Biochemist: How does a nanobody grip a surface where bulky aromatic rings lie among polar loops and charges of both signs? That is the problem posed by our target, a DUF1273 domain-containing protein from the Patescibacteria group.

The target sequence is: MKWIIFTGTWQLTNKEVENDVRQAVRRVFERGDGLATGGATGVDYFAMDEFVKLNPSCTRIRIFIPARLDHFIDDYRKSWKHSPINDTDIDNLEYLLKLIKERNPSAVFEVRKESGDISQEEYDIRHNEEVTFSDEIYAFQVNDSSGTSDTIEKAKKAGLPISLHKTYTIAE

The starting nanobody is: QLQLVESGGGLVQAGGSMRLSCAASGSIRNDYVGWHRQAPGKQRELVAAISFGYTSYDDSVKGRFTISRDNTKNTVYLQMNSLKVEDTAVYYCARRIDPKSLADYWGQGTQVTVSS

Predicted starting complex, target first:
């Protein structure tokens, strides 16, 4: 079984991006492989939502977040909520991550920190755990987004193959 | 490394206007860029943000502050109108890439002082 990282845009998406992500997830599941994500909105959410429908036990999914789940969600609302991301998007993410963790606590890797805001150290730990665990990366990049480019560059430096890189242009 | 430099702060009378600039050493075209402020004895707070043409504002500054971006100059602006004494703070710009890979790049800050 191989572990495939799904990564991409977290804020600006459309139906084409969503459909492509969900279709790729179905193919990964059908060939007996597992899903890994960073637990964000957008591409990560589409991938997790689709995979959980196919693997309700959550035994073939792994989520790598930079803090304890409640802290990650609180930080998301404080630091990352803005148009086009709204409270409903974050509520949906929270529900899905909690569901995954409830069904299989081992599916959610949380970077532990006693106090303070999430720093670059925690993001780096999360990324390193994800790439060490995983075999390949699929990237779905909108408007040359810096976040997706950063993830791809880090994966290349870690020697992780980029097996799929789809790009999209969406009007701002 | 990417660097952010704030400028344009200073002393202004209440009711006045001021424009802050955040110059980046590299492209900010597709980035989430926010203006934050920290008043004495208070926590740093997000004031305004811009990403992909979308803007957002804290309720305390809506209608008075306008965030904008010039991609050809790699610069984000905060136009502050109808300034109040409670707007007195150090103003920081920050670039955020995404919620799973990079926390923030912060500038050094620029002081804004609003006198009565």
């Amino acid at each position: 079984m191989k572990w495939i990282i799904f990564t991409g845009t977290w804020q600006l998406t459309n139906k084409e991006v969503e459909n492509d992500v969900r279709q790729a997830v179905r193919r990964v599941f059908e060939r007996g492989d597992g899903l890994a994500t960073g637990g964000a909105t957008g591409v990560d959410y589409f991938a997790m939502d689709e995979f959980v429908k196919l693997n309700p036990s959550c035994t073939r999914i792994r989520i790598f977040i930079p803090a304890r789940l409640d802290h990650f969600i609180d930080d998301y609302r404080k630091s990352w909520k803005h148009s086009p991301i709204n409270d409903t998007d974050i509520d949906n993410l929270e529900y899905l991550l909690k569901l995954i963790k409830e069904r299989n606590p081992s599916a959610v890797f949380e970077v532990r920190k006693e106090s303070g805001d999430i720093s670059q150290e925690e993001y780096d730990i999360r990324h390193n755990e994800e790439v060490t665990f995983s075999d390949e990366i699929y990237a779905f990049q909108v408007n040359d987004s810096s976040g997706t480019s950063d993830t791809i560059e880090k994966a290349k430096k870690a020697g992780l193959p980029i097996s799929l890189h789809k790009t999209y242009t969406i009007a701002e | 490394q990417l660097q952010l430099v704030e400028s344009g702060g200073g002393l202004v009378q209440a009711g006045g206007s001021m424009r802050l600039s955040c110059a980046a050493s590299g492209s900010i075209r597709n980035d989430y860029v926010g203006w934050h402020r920290q008043a004495p004895g208070k926590q740093r707070e997000l004031v305004a943000a811009i990403s992909f043409g979308y803007t957002s504002y804290d309720d305390s500054v809506k209608g008075r502050f306008t965030i904008s971006r010039d991609n050809t100059k790699n610069t984000v602006y905060l136009q502050m109108n109808s300034l109040k004494v409670e707007d007195t703070a150090v103003y920081y710009c920050a670039r955020r890439i995404d919620p799973k890979s990079l926390a923030d790049y912060w500038g050094q800050g620029t002081q804004v002082t609003v006198s009565s």

Structural biologist: Every structure here, and every gain, loss or tie, is a computational estimate rather than a measurement. Residues are numbered sequentially along each chain, with no antibody scheme.

Biochemist: Take Asn30Thr/Ser101Asp. In CDR1, Asn30 rests against target Asn143 and hydrogen-bonds to the backbone there and at Asp144. In CDR3, Ser101 only grazes the target around Gln120 and Asp150. What happens?

Structural biologist: The variant outperforms the start in silico and becomes the current lead. Thr30 lies against target Asn143 and Ser145 and hydrogen-bonds to the side chain and backbone of Ser146, while Asp101 forms a salt bridge with target Arg126. Either replacement could account for the gain.

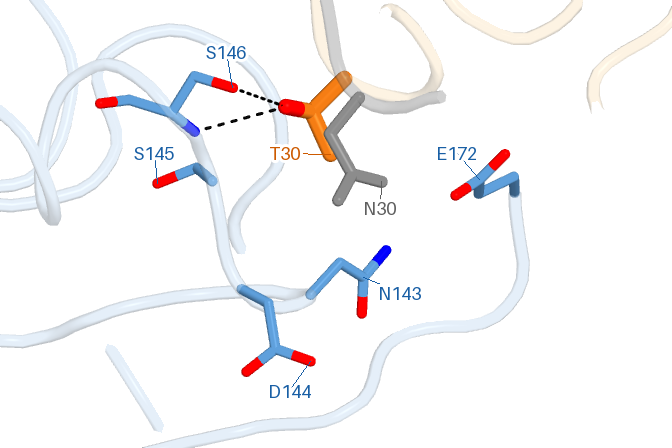
Asn30Thr is shown with the old side chain gray, the new one orange, and target residues including Asn143, Ser145 and Ser146 blue. These views use one predicted model apiece and draw its polar contacts as dashes; the text goes by what most predictions agree on, which may be fewer bonds.

Biochemist: What about Arg96Pro? This CDR3 arginine leans on target Trp80.

Structural biologist: It comes out far behind the current lead in the prediction, and the nanobody can no longer be placed reliably. Proline removes both a long side chain and a backbone NH, so it may cost the tryptophan contact and distort the loop.

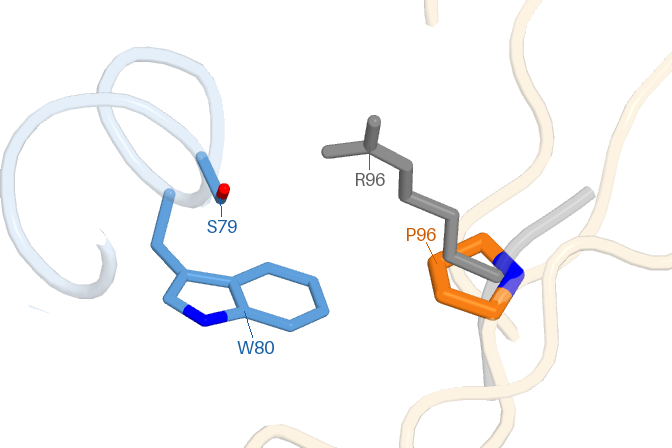
Arg96Pro is shown beside target Ser79 and Trp80.

Biochemist: And Arg29Leu/Phe52Leu? Arg29 in CDR1 hydrogen-bonds to the target's Asn143 backbone and pairs with its Glu172. Phe52 in CDR2 sits against target Gln11, Leu12, Pro84 and Glu172.

Structural biologist: That pair underperforms in silico. Leu29 makes no lasting contact, while Leu52 keeps the phenylalanine's neighbors. The cost could lie in the arginine's lost polar interactions, a poorer fit without the flat ring, or both.

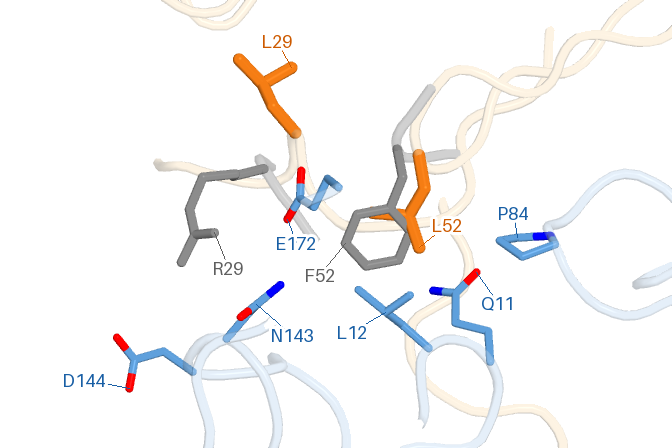
Arg29Leu/Phe52Leu is shown with target Gln11, Leu12, Pro84, Asn143 and Glu172.

Biochemist: In CDR3, Leu102 touches target Trp80 and Tyr123, and its backbone hydrogen-bonds to target Gln120. How does Leu102Pro fare?

Structural biologist: It comes out ahead in the prediction and is carried forward. Pro102 keeps both aromatic partners, though it gives up the hydrogen bond. Its ring probably steadies the loop in a suitable shape while still offering a nonpolar face.

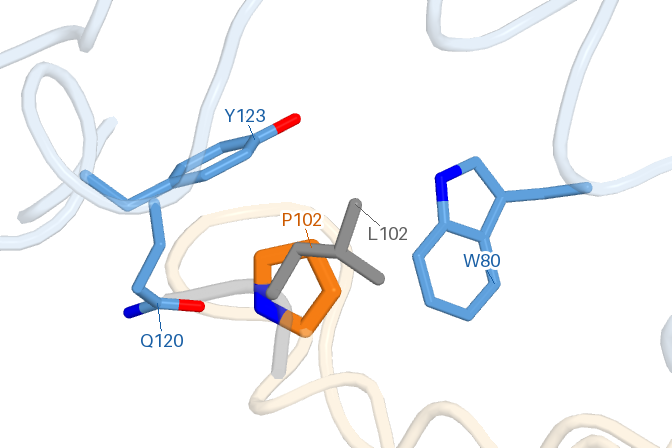
Leu102Pro is shown among target Trp80, Gln120 and Tyr123.

Biochemist: What does Phe52Tyr do to the ring lying against target Gln11, Leu12, Pro84 and Glu172?

Structural biologist: This variant outperforms the current lead in silico and takes its place. Tyr52 retains those contacts and adds a hydrogen bond to target Asn143, although binder Arg29 loses its bond to that residue's backbone. The hydroxyl seems to reach a polar partner without disturbing the ring's fit.

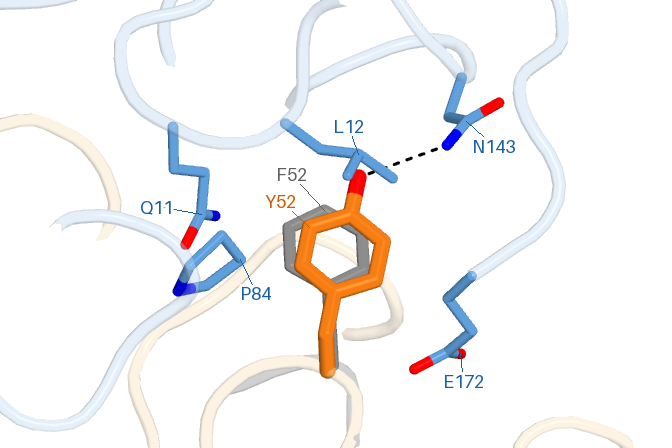
Phe52Tyr is shown with target Gln11, Leu12, Pro84, Asn143 and Glu172.

Biochemist: Consider Ile97Thr/Asp98Ser in CDR3. Ile97 contacts target Ser146, Gly147 and Asp150, and its backbone hydrogen-bonds to target Trp10. Asp98 lies against target Trp10 and Gly147.

Structural biologist: The prediction puts it far behind. Thr97 keeps the backbone bond and the Gly147 contact but loses Ser146 and Asp150, and Ser98 touches only Trp10. Hydrogen bonds shift elsewhere too, with binder Tyr52 and Lys100 losing theirs to target Asn143 and Thr7, respectively. The smaller side chains may leave the loop poorly seated, but their effects cannot be separated.

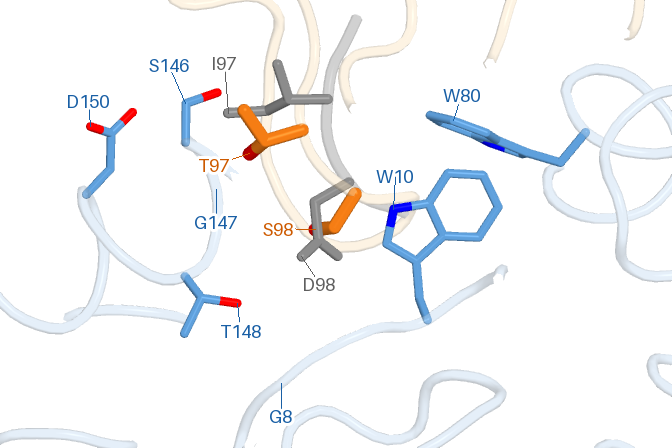
Ile97Thr/Asp98Ser is shown near target Trp10, Ser146, Gly147 and Asp150.

Biochemist: How about Tyr54Gly/Lys100Tyr? Tyr54 in CDR2 covers target His82, Ser83 and Pro84. Lys100 in CDR3 runs past target Gly38 and Ala40, forms a salt bridge with Asp44, and hydrogen-bonds to Thr7 and, through its own backbone, Arg126.

Structural biologist: It underperforms heavily in silico, with no dependable binding arrangement. Glycine strips away an aromatic surface, and tyrosine cannot supply lysine's positive charge. Either loss might be enough.

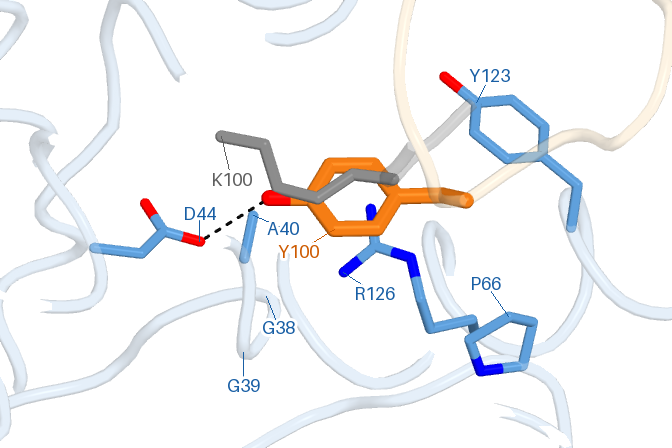
Lys100Tyr is shown with target Gly38, Ala40, Asp44 and Arg126.

Biochemist: Pro102 rests on target Trp80 and Tyr123. What follows from Pro102Val?

Structural biologist: The variant comes out far behind in the prediction. Val102 loses Trp80 and merely brushes Tyr123 and its surroundings. Binder Asp101 gains a salt bridge to target Arg126, but binder Ile97 slips off target Gly147 and Asp150. Since both leucine and proline reach the aromatic pair, valine's branching close to the backbone may be what fits poorly.

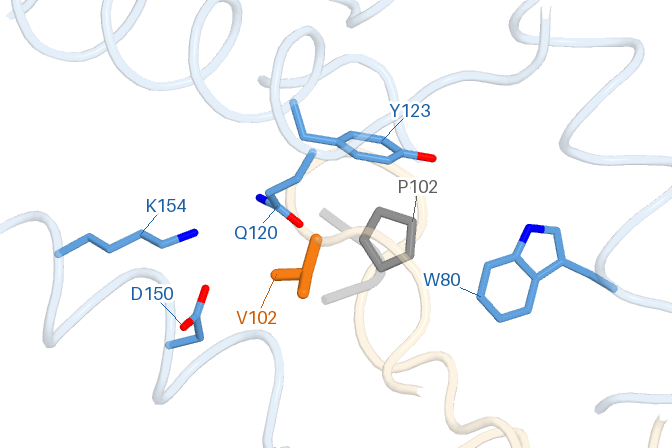
Pro102Val is shown near target Trp80, Gln120, Tyr123, Asp150 and Lys154.

Biochemist: And Asp104Thr? That CDR3 aspartate has no consistent partner on the target.

Structural biologist: It underperforms in silico. Thr104 has no partner either, while binder Lys100 trades packing against target Asp44 for Arg126. Direct contacts do not explain the result, though an effect on loop shape is possible.

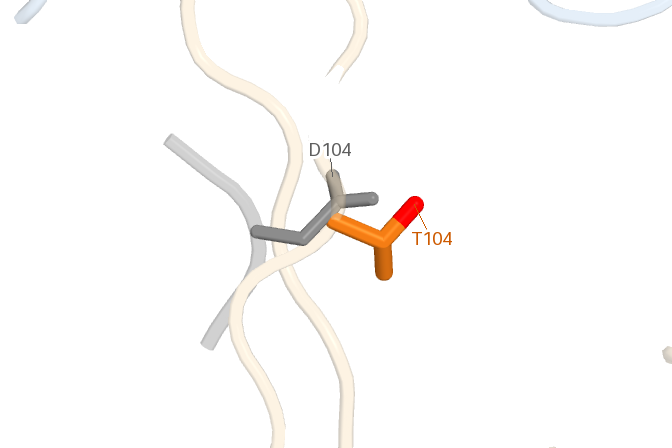
Asp104Thr is shown with no target residue close enough to draw.

Biochemist: What of Thr30Asn/Ile97Asp? Thr30 engages target Gln11, Asn143, Ser145 and the Ser146 backbone. Ile97 bonds to target Trp10 and lies over Ser146, Gly147 and Asp150.

Structural biologist: In the prediction, this one falls behind by a wide margin. Asn30 exchanges the Ser146 backbone bond for one to the Asn143 backbone. Asp97 keeps the Trp10 bond and adds one to the Gly147 backbone, but brings its negative charge close to target Asp150. Repulsion is a plausible cause, although the reversion at binder position 30 may contribute.

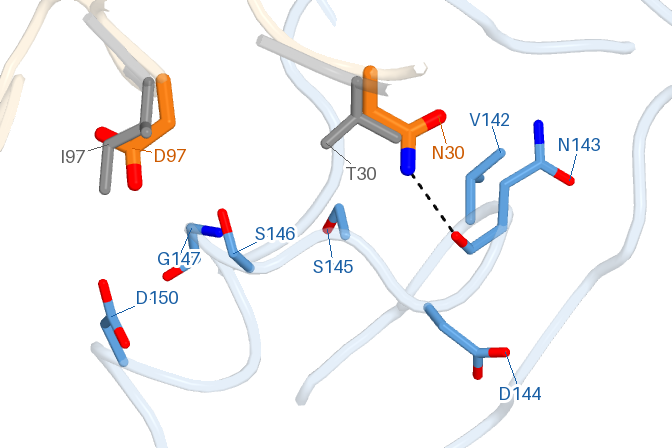
Thr30Asn/Ile97Asp is shown with target Asn143, Ser145, Ser146, Gly147 and Asp150.

Biochemist: Take Asp31Ile/Asp101Ser. Asp31 in CDR1 hydrogen-bonds to target Ser146. In the current lead, Asp101 hydrogen-bonds to target Gln120 and pairs with Lys154, close to the target's like-charged Asp124 and Asp150.

Structural biologist: It underperforms sharply in silico, and the complex is too uncertain to read contacts from. Isoleucine's side chain cannot hydrogen-bond, and serine is short and uncharged, so polar anchors may be lost in both loops.

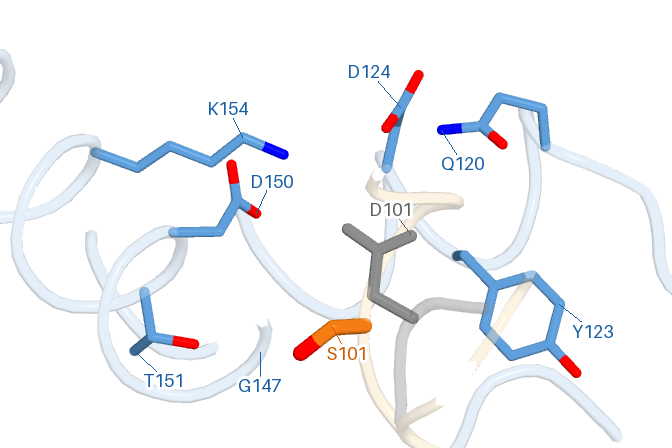
Asp101Ser is shown among target Gln120, Asp124, Asp150 and Lys154.

Biochemist: Tyr32Leu/Asp101Asn changes that same aspartate, along with a CDR1 tyrosine that touches target Trp80 and hydrogen-bonds to the target's Lys81 backbone. Where does it land?

Structural biologist: About level in the prediction, so the current lead stays. Leu32 contacts target Trp80 and His82, and Asn101 hydrogen-bonds to target Gln120 and Asp150. The amide gives up a salt bridge but may relieve repulsion, suggesting that charge is dispensable here. The two replacements could also offset each other.

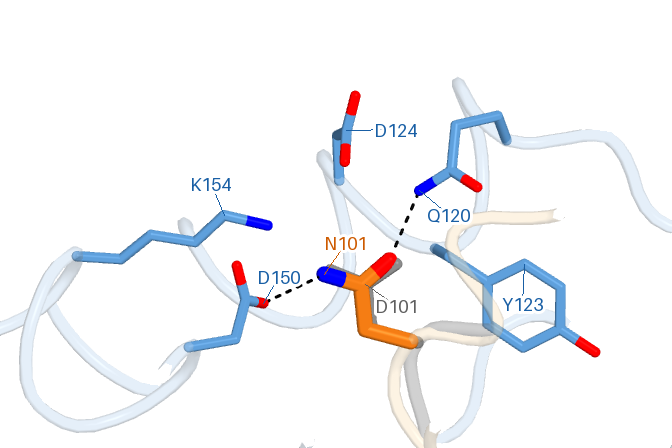
Asp101Asn is shown beside target Gln120, Asp124, Asp150 and Lys154.

Biochemist: What about Lys100Trp alone, at the lysine that reaches past target Gly38 and Ala40 to Thr7 and Asp44?

Structural biologist: It comes out far behind in the prediction, with no trustworthy placement on the target. This site appears to suit a slender chain with a positive tip, and a bulky neutral ring offers neither. That also fits the variant containing Lys100Tyr.

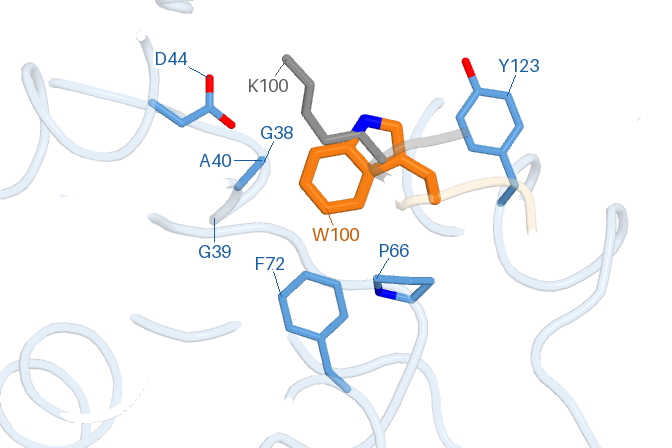
Lys100Trp is shown with target Gly38, Ala40, Asp44, Phe72 and Tyr123.

Biochemist: Pro99 in CDR3 nestles among target Trp10, Tyr76 and Trp80. How does Pro99Val compare?

Structural biologist: It underperforms the current lead in silico. Val99 touches the same rings, but target Trp10 loses its hydrogen bond to the binder's Ile97 backbone and its contact with binder Asp98. Proline probably helps position its neighbors as well as filling the space.

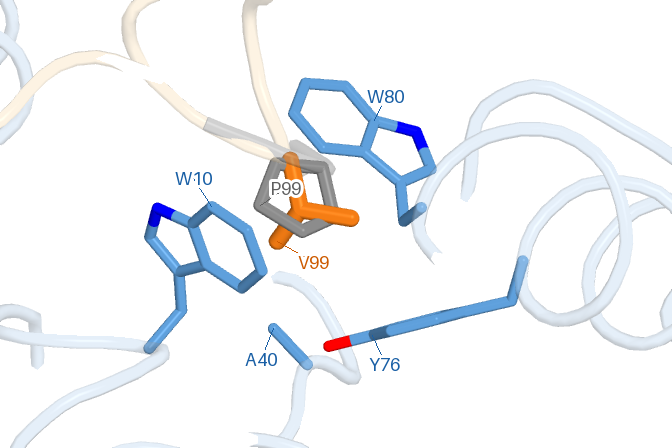
Pro99Val is shown among target Trp10, Tyr76 and Trp80.

Biochemist: And Tyr52Trp? The tyrosine lies against target Gln11, Leu12, Pro84 and Glu172 and hydrogen-bonds to Asn143.

Structural biologist: The prediction leaves it far behind. Trp52 still touches Gln11, Leu12 and Glu172, but loses Pro84 and meets Asn143 without a hydrogen bond. The larger ring system probably cannot reproduce tyrosine's fit or place a polar group in the same spot.

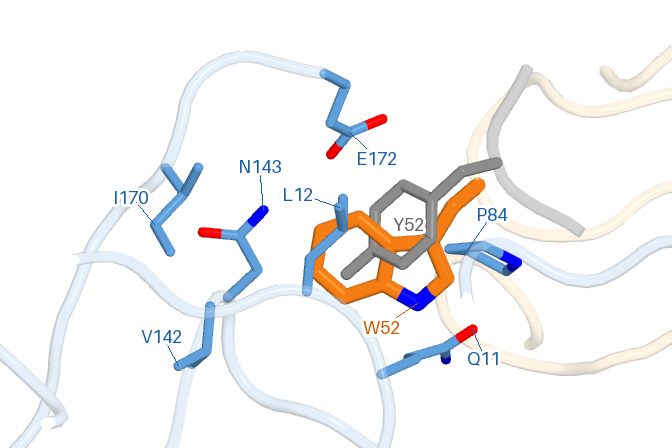
Tyr52Trp is shown with target Gln11, Leu12, Pro84, Asn143 and Glu172.

Biochemist: Which design ranks best overall?

Structural biologist: The one carrying Asn30Thr/Phe52Tyr/Ser101Asp/Leu102Pro. It far outperforms the start in silico, and its interface is predicted with confidence.

Its sequence is: QLQLVESGGGLVQAGGSMRLSCAASGSIRTDYVGWHRQAPGKQRELVAAISYGYTSYDDSVKGRFTISRDNTKNTVYLQMNSLKVEDTAVYYCARRIDPKDPADYWGQGTQVTVSS

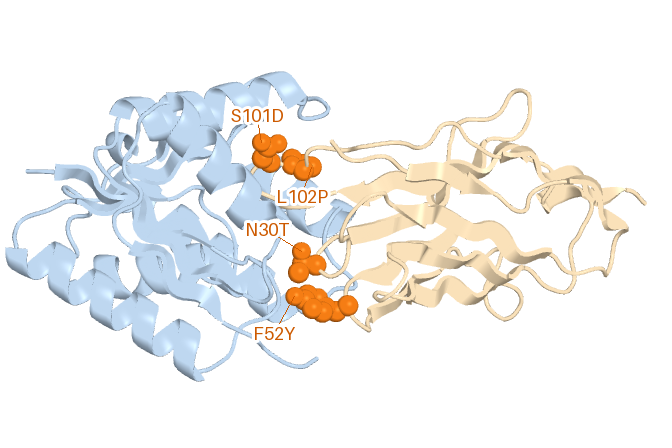
The whole final complex is shown with the target pale blue, the binder pale orange, and side chains that differ from the start as orange spheres.

Biochemist: So what does this target want from a binder?

Structural biologist: The predictions favor a CDR3 with Pro99 and Pro102 against the target's aromatic rings, Arg96 beside target Trp80, and Lys100 reaching target Asp44 and Thr7. In CDR2 they favor Tyr52, a single ring with a hydroxyl for target Asn143. With less certainty, because the evidence comes from paired replacements, they favor nonpolar bulk at binder position 97 and hydrogen-bonding side chains at 30, 31 and 101, where a neutral amide may serve.

On the binder, they argue against aromatic bulk at 100, tryptophan at 52, proline at 96, valine at 99 or 102, and probably a negative charge at 97. They also favor keeping Asp104, even though it makes no lasting contact with the target.